# Single swaps in an antibody Fv against a MoaD/ThiS family protein

The target is a MoaD/ThiS family protein from the Terrabacteria group: MAVTVYVASVIQRAVGDQKQLEAEGSTIAELIDDLESRYPGFRAQVSDESGALHRFVNVYLNDEDVRYLQGTGTALSEGDSVSFLPALAGGR

Starting Fv, with heavy (H:) and light (L:) chains each numbered sequentially: VH: QVQLQESGPGLVKPSETLSLTCTVSGGSVSSSDYKWGWIRQPPGKGLEWIGSIRGSGGILYNPSLKSRVTISVDTSKNQFSLKMNSMTAADTAVYYCARIERKRLPGGGIRPSSPFDYWGQGTLVTVSS VL: QSALTQPPSVSGAPGQRVAISCTGSSANIGGGSSVHWYQQLPRTAPKLLIYGNSNRPSGVPDRFSGSQSGTSASLVITGLQPEDEADYFCQSFEPLLIAYVFGTGTKVTVL

A model of the two together, with the target as the first chain:
């Protein structure tokens, strides 16, 4: 599934200073794998050693926090947007 | 058909807290198909989204308002509510509650669409001493 | 940044065509976020007019149509009627802010 990925400024360095890029995956976990394969070090910015998302990083599928869905197992559809943001994004 | 009705005070003193409630009828505030939102409109001006809530607890806030807004749901009364602290004259507006469609709608762009498909009548809140 | 840009006003005589632009950016419309349109008659709540760029809800006349291209969207009213005199707002979503964003609004005047 081709999706558009949005990355907050704190994470942008890990993806070549891009705030918006295209990536592929049928789940959030696969999307993170695709990004890691192209940008080594990306996974460490968004997940811990167990593969769980850092508590300081929120991941949104469109307008929904994946923690209220199926977490990293959340399914993606063609044309979805996935945003990786600090947990305090949108004004503390 | 779903109906939404705002209720709360029409006058709030500066620095005090606004508290509004939206009563939902003809549908359930806990439905997994919908989210519930608050929008405001200063007199003669445009629309500003305040925040939204899902019955399962997912909450979004407008980043510019997040520090002083709390949105909650009461499933037993089929209501959702807005609290906004530290009100000023700039917060004088008509406040609307609205339903947000969660399902992917046909014919849109390649992403899921989230329109505000039903709105309450609105309630004017004036901030004045 | 939380608004899509619309012209403040447009006007036309009965029967004419008017178009309302809604200009965003790559962060919202240009990134593929859908555009919705609302009609607000004087002293009433907004009403959903167009959703998902181009779809009409039941009860909306086919003289209203919507489209999206690049970073912008457009609402077109053909066969302009006196009852179309209202404010019109576009709305989209900005993923980096996780925010719904409304357009600045356009007043349509029927001459």
């Amino acid at each position: 599934m081709a999706v558009t990925v949005y990355v907050a400024s704190v994470i942008q360095r890990a993806v070549g200073d891009q705030k918006q890029l295209e990536a592929e995956g049928s789940t959030i976990a696969e999307l993170i794998d695709d990004l890691e394969s192209r940008y080594p070090g990306f996974r460490a910015q968004v997940s811990d050693e167990s593969g769980a998302l850092h508590r300081f990083v929120n991941v949104y599928l469109n307008d929904e926090d994946v923690r209220y869905l199926q977490g990293t197992g959340t399914a993606l559809s063609e044309g979805d947007s996935v945003s990786f943001l600090p947990a305090l994004a949108g004004g503390r | 058909q779903v109906q939404l009705q705002e209720s709360g005070p029409g006058l709030v003193k500066p620095s005090e807290t606004l508290s509004l409630t939206c009563t939902v009828s003809g549908g359930s505030v806990s439905s997994s198909d919908y989210k519930w939102g608050w929008i405001r409109q200063p007199p003669g001006k445009g629309l500003e989204w305040i925040g939204s809530i899902r019955g399962s607890g997912g909450i979004l806030y407008n980043p510019s308002l997040k520090s002083r807004v709390t949105i909650s749901v009461d499933t037993s009364k089929n209501q959702f509510s807005l609290k906004m602290n530290s009100m000023t004259a700039a917060d004088t507006a008509v406040y609307y509650c609205a339903r947000i469609e969660r399902k992917r709608l046909p014919g849109g762009g390649i992403r899921p669409s989230s329109p505000f498909d039903y709105w309450g009548q609105g309630t004017l809140v004036t901030v004045s001493s | 940044q939380s608004a899509l840009t619309q012209p403040p006003s447009v006007s036309g005589a009965p029967g004419q065509r008017v178009a309302i632009s809604c200009t965003g950016s790559s962060a919202n419309i240009g990134g593929g976020s859908s555009v919705h349109w609302y009609q607000q008659l004087p002293r009433t709540a907004p009403k959903l007019l167009i959703y998902g760029n181009s779809n009409r809800p039941s009860g909306v006349p086919d003289r209203f149509s919507g489209s999206q291209s690049g970073t912008s969207a457009s609402l077109v009213i053909t066969g302009l009627q006196p009852e179309d005199e209202a404010d019109y707002f576009c709305q989209s979503f900005e993923p980096l802010l996780i925010a719904y964003v409304f357009g600045t609004g356009t007043k349509v005047t029927v001459l």

None of these binders has been made or tested, so all structures and binding effects are computed rather than measured.

1. The first mutant swaps L:Phe93 to Tyr in the starting design, our initial baseline. This CDR-L3 phenylalanine rests against target Asn62 and Asp63. The mutant's predicted affinity is far lower than the baseline's. No reliable binding mode emerges, which may mean that the ring has no room for an added hydroxyl.

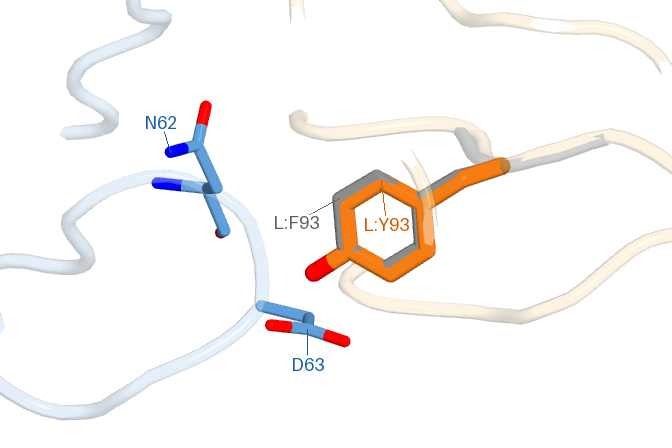
L:Phe93 to Tyr beside target Asn62 and Asp63, with the old side chain gray, the new one orange and target residues blue. Only one of the repeated predictions is pictured each time, with dashes for its possible hydrogen bonds; the text goes by what most predictions agree on, which may be fewer bonds.

2. H:Arg111 to Tyr replaces a CDR-H3 residue lying against target Asp80 and Ser81. What this swap produces is much weaker predicted binding. The complex cannot be modelled with confidence; perhaps a rigid, neutral ring is a poor substitute for a flexible cation beside this acidic loop.

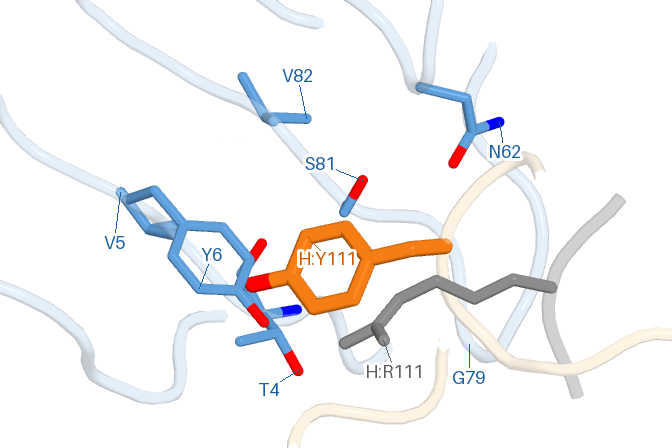
H:Arg111 to Tyr, with target residues including Asn62, Gly79 and Ser81.

3. L:Ser26 to Gly removes a CDR-L1 side chain at a position that only grazes target Tyr6 and Gln20. It would seem from the prediction that this leaves affinity higher. The glycine makes no lasting contact, though elsewhere H:Arg54 gains a hydrogen bond to the backbone of target Tyr68. The benefit may be indirect, arising from glycine's backbone freedom. This mutant becomes the baseline.

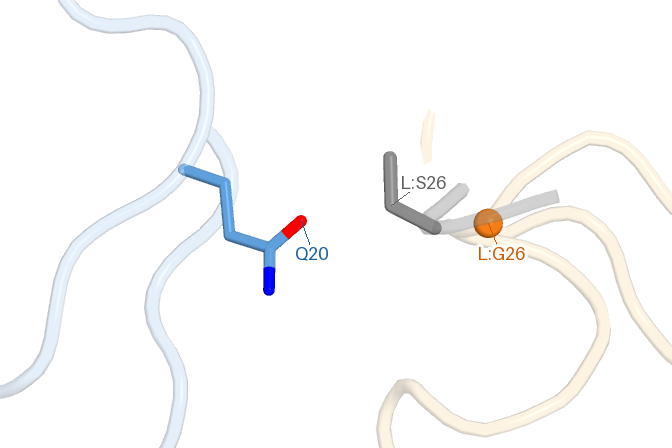
L:Ser26 to Gly near target Gln20.

4. L:Ile98 to Phe enlarges a CDR-L3 residue seated on the target strand residues Tyr60 and Leu85. For this swap, the model expects binding to fall. The ring keeps those partners and also reaches target Asp63 and Ser83, but other contacts rearrange. H:Lys35 takes over from H:Arg102 in a salt bridge to target Glu64, and L:Phe93 leaves target Asn62. The extra bulk probably disturbs the surrounding fit, and isoleucine stays.

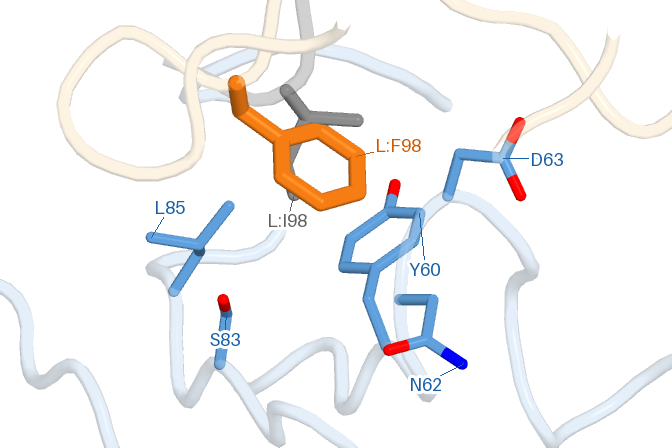
L:Ile98 to Phe among target Tyr60, Asp63, Ser83 and Leu85.

5. H:Gly57 to Tyr adds a ring where CDR-H2 brushes the target's helical Tyr68. With this swap, predicted binding holds about steady. The new residue lies against Tyr68 and hydrogen-bonds to it through its own backbone. These added contacts bring no clear benefit, so the baseline is unchanged.

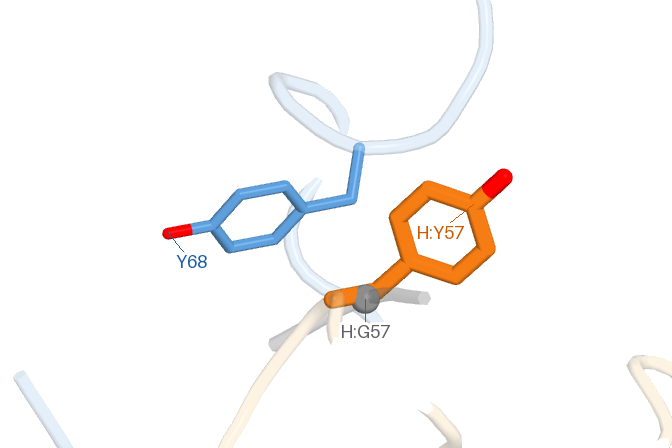
H:Gly57 to Tyr next to target Tyr68.

6. L:Pro95 to Gln alters a CDR-L3 residue that leans on target Tyr6 and makes a backbone hydrogen bond to target Ser83. Predicted affinity is similar to the baseline's. Glutamine preserves these contacts and adds hydrogen bonds to Ser83 and the backbone of target Asn62. Losses elsewhere, including the salt bridge from H:Lys35 to target Asp63, may cancel the gain. Proline is retained.

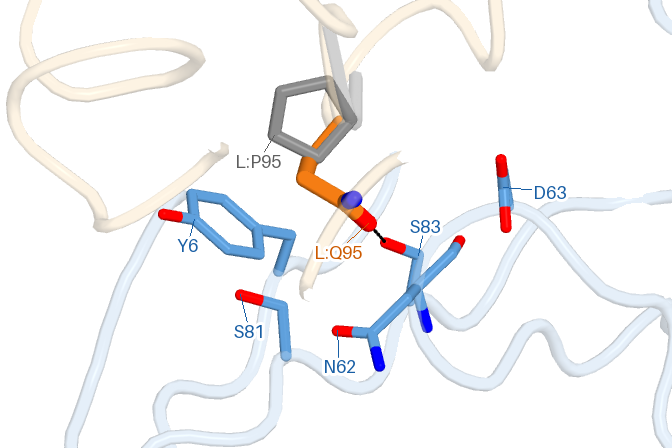
L:Pro95 to Gln with target Tyr6, Asn62, Ser81 and Ser83.

7. H:Ile110 to Met changes a CDR-H3 residue in glancing contact with target Asp80. What it produces in the model is essentially unaltered binding. Methionine finds no regular partner, suggesting that neither side chain contributes much. The swap is not kept.

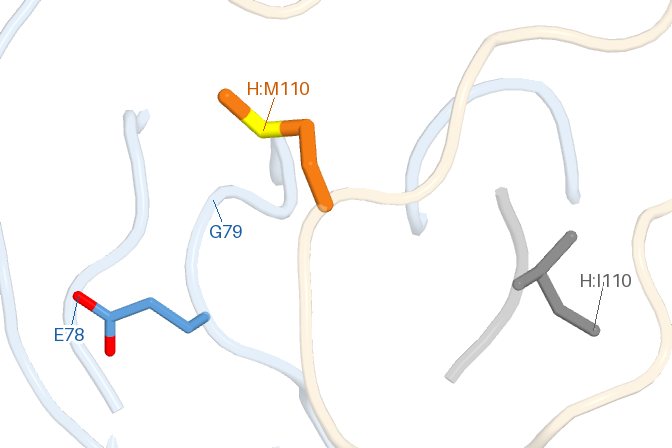
H:Ile110 to Met near target Glu78 and Gly79.

8. L:Phe93 to Leu puts a smaller, aliphatic group in place of the ring against target Asn62 and Asp63. It would seem that this leaves computed affinity far lower. No dependable pose is found. Since tyrosine also fares badly, the site appears to need phenylalanine's particular shape, and the baseline keeps it.

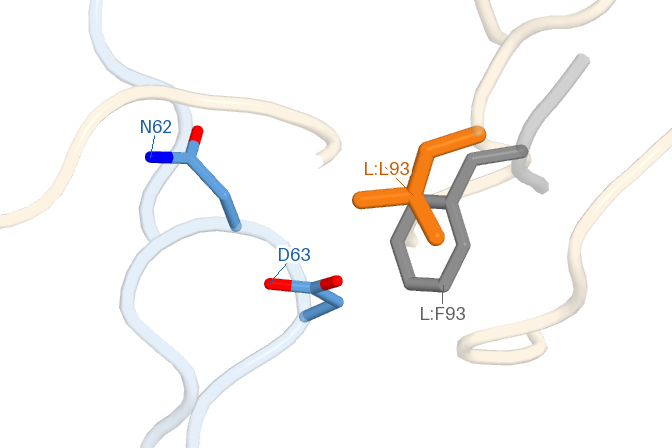
L:Phe93 to Leu beside target Asn62 and Asp63.

9. H:Lys35 to Tyr replaces the CDR-H1 lysine that forms a salt bridge with target Asp63 and hydrogen-bonds to its backbone. Here the model expects binding to fall sharply. The mutant cannot be placed confidently on the target. A likely cause is the loss of a positive partner for the aspartate, so lysine remains.

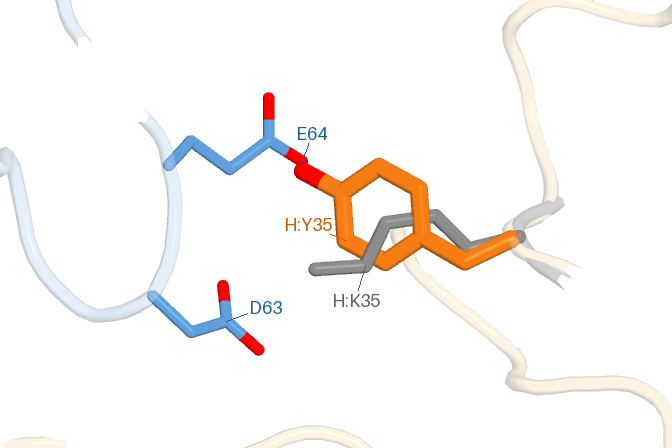
H:Lys35 to Tyr with target Asp63 and Glu64.

10. H:Arg102 to Glu reverses the charge of a CDR-H3 residue that lies against target Glu64 and forms a salt bridge with it. With this swap, predicted binding improves. The glutamate sits near target Asp63 and Glu64, where like charges should repel, so its own contacts do not explain the result. The gain may come from elsewhere: H:Lys35 adds a salt bridge to Glu64, and the L:Gly26 backbone bonds to target Gln20, although hydrogen bonds to the target backbone at Asp63 and Tyr68 are lost. The baseline now carries L:Gly26 and H:Glu102.

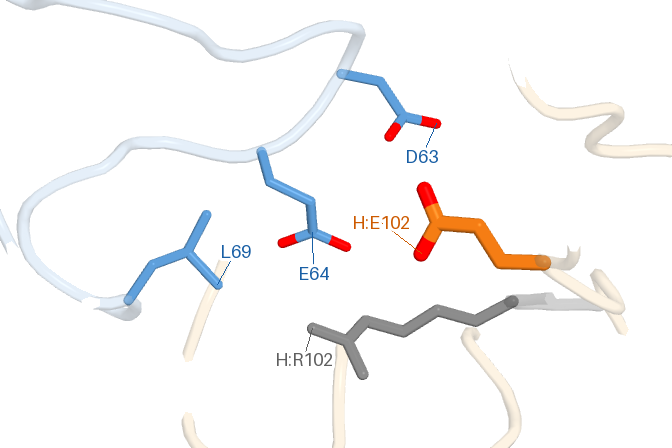
H:Arg102 to Glu near target Asp63, Glu64 and Leu69.

11. H:Glu102 to His exchanges that carboxylate near target Asp63 and Glu64 for a mostly neutral ring. Against the baseline, predicted affinity is far lower. Histidine only skims target Asn62 and Glu64, the binder shifts, and H:Lys35 loses its bridge to Glu64. Glutamate, which is kept, may help organize the binder's loops in a way that neither histidine nor arginine does.

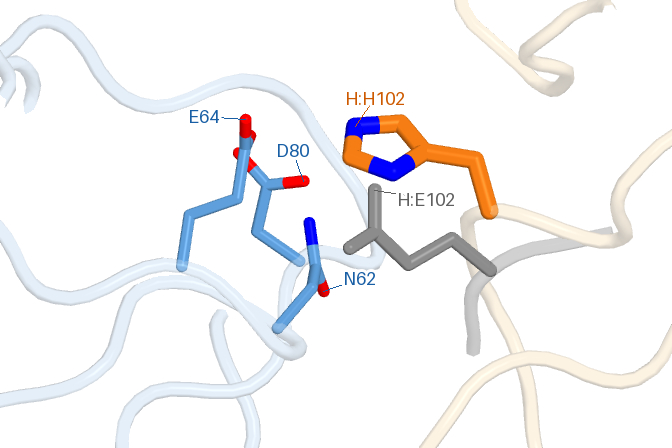
H:Glu102 to His with target Asn62, Glu64 and Asp80.

12. L:Gly26 to Ser restores the original residue where the backbone now hydrogen-bonds to target Gln20. What the reversal produces is much weaker modelled binding. Serine hardly reaches Gln20, and a backbone hydrogen bond to target Tyr6 passes from L:Ala27 to L:Gly31. This supports the idea that glycine permits a more favorable CDR-L1 shape. Glycine stays.

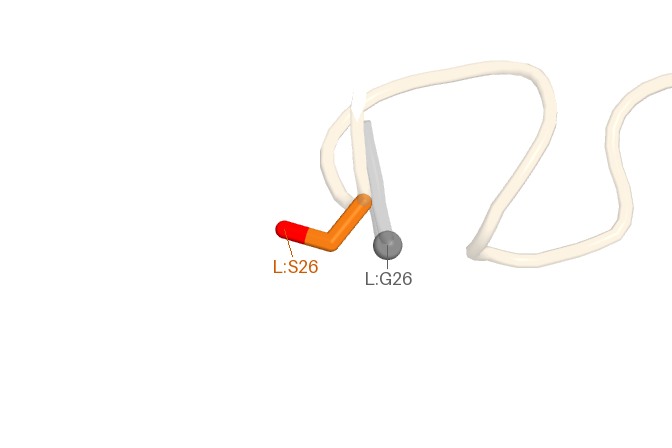
A close-up of L:Gly26 to Ser.

13. H:Arg111 to Tyr is tried on the current baseline, where the arginine rests on target Ser81. It would seem that the swap leaves predicted affinity far lower. Once more there is no trustworthy pose, suggesting that tyrosine is ill suited to this position in either background. Arginine is retained.

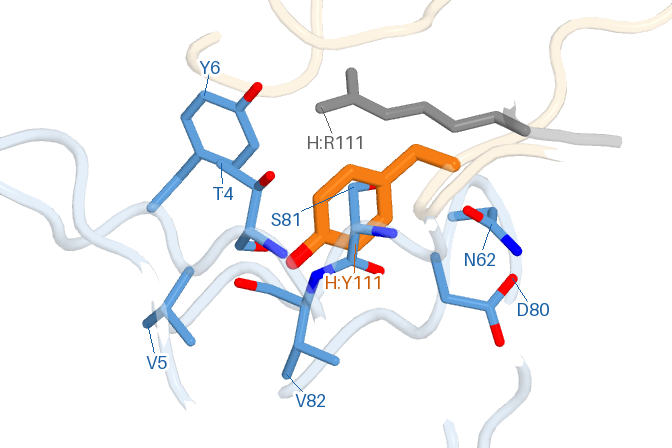
H:Arg111 to Tyr, with target residues including Asn62, Asp80 and Ser81.

14. H:Ser114 to Lys puts a long cation in place of a CDR-H3 serine that hydrogen-bonds to target Asp63. For this mutant, the model expects binding to fall steeply. Lysine forms no persistent contact with the target. It is probably too long to meet the aspartate from here, despite the complementary charge, and the baseline stands.

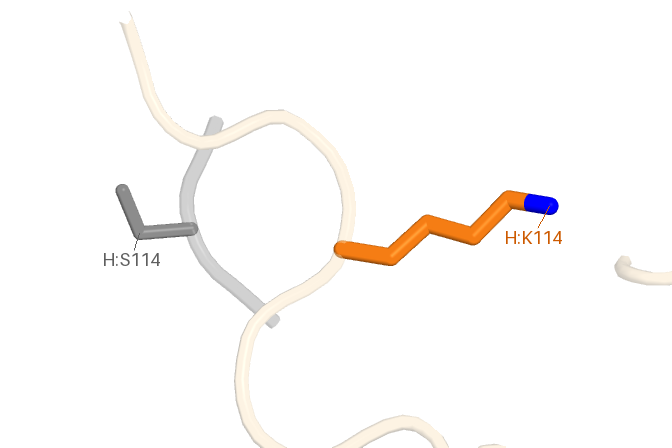
A close-up of H:Ser114 to Lys.

15. H:Leu60 to Asn introduces an amide in CDR-H2, where leucine now sits against target Asp63. With this swap, predicted binding weakens greatly. Asparagine makes only faint contact with target Tyr60 and Asp63, and Asp63 loses its salt bridge to H:Lys35 and its hydrogen bond to H:Ser114. Leucine's nonpolar bulk may brace and shield those interactions, and it is kept.

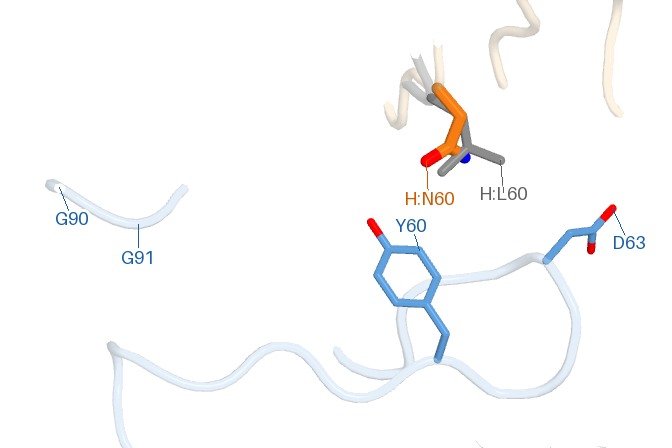
H:Leu60 to Asn with target Tyr60, Asp63, Gly90 and Gly91.

16. L:Phe93 to Leu is repeated on the current baseline, whose ring still lies against target Asn62 and Asp63. The mutant's predicted affinity is far lower. Its placement is again uncertain, so the apparent need for phenylalanine survives the change at H:102. The swap is dropped.

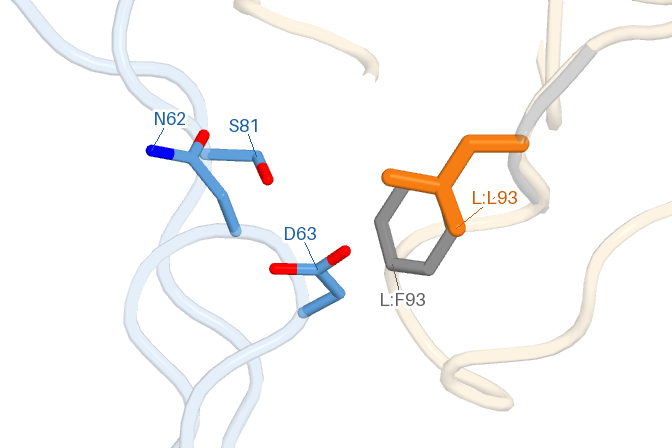
L:Phe93 to Leu beside target Asn62, Asp63 and Ser81.

The best design overall combines L:Ser26 to Gly with H:Arg102 to Glu. Its interface is modelled with confidence, and it is predicted to bind far better than the start.

Final sequence: VH: QVQLQESGPGLVKPSETLSLTCTVSGGSVSSSDYKWGWIRQPPGKGLEWIGSIRGSGGILYNPSLKSRVTISVDTSKNQFSLKMNSMTAADTAVYYCARIEEKRLPGGGIRPSSPFDYWGQGTLVTVSS VL: QSALTQPPSVSGAPGQRVAISCTGSGANIGGGSSVHWYQQLPRTAPKLLIYGNSNRPSGVPDRFSGSQSGTSASLVITGLQPEDEADYFCQSFEPLLIAYVFGTGTKVTVL

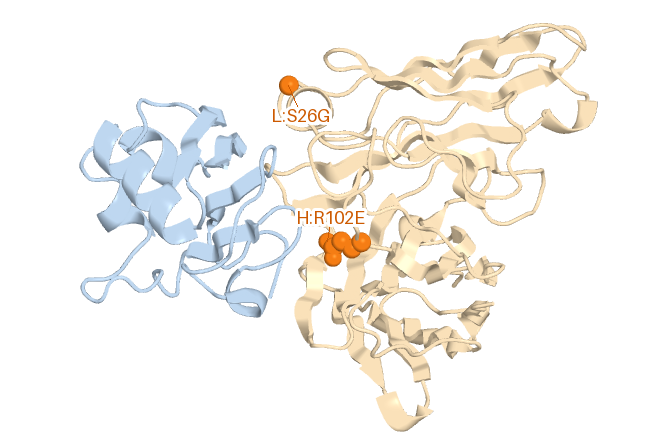
The whole final complex, with the target pale blue, the binder pale orange and the side chains that differ from the start as orange spheres.

The predictions favor a binder built around the target loop of Asn62, Asp63 and Glu64. The cations H:Lys35 and H:Arg54 pair with its acids, while the hydroxyl-bearing H:Ser114 and L:Tyr100 hydrogen-bond to Asp63. Nonpolar H:Leu60, H:Pro112 and L:Phe93 close around the loop. Nearby, H:Arg104 and H:Arg111 engage target Asp80 and Ser81, and L:Pro95, L:Leu96 and L:Ile98 cover the strand surface at target Tyr6, Tyr60 and Leu85. Of these, H:Arg54, H:Arg104, H:Pro112, L:Leu96 and L:Tyr100 are never swapped, so their roles rest on modelled contacts alone.

The predictions also favor a flexible glycine at L:26 and, despite the neighboring target acids, glutamate over arginine or histidine at H:102. They disfavor tyrosine in place of H:Lys35 or H:Arg111, lysine at H:114, asparagine at H:60, a bulky ring at L:98, and even the conservative tyrosine or leucine at L:93. Extra contacts at H:57 or L:95 bring no clear predicted gain, so a swap is best judged by what happens across the whole interface.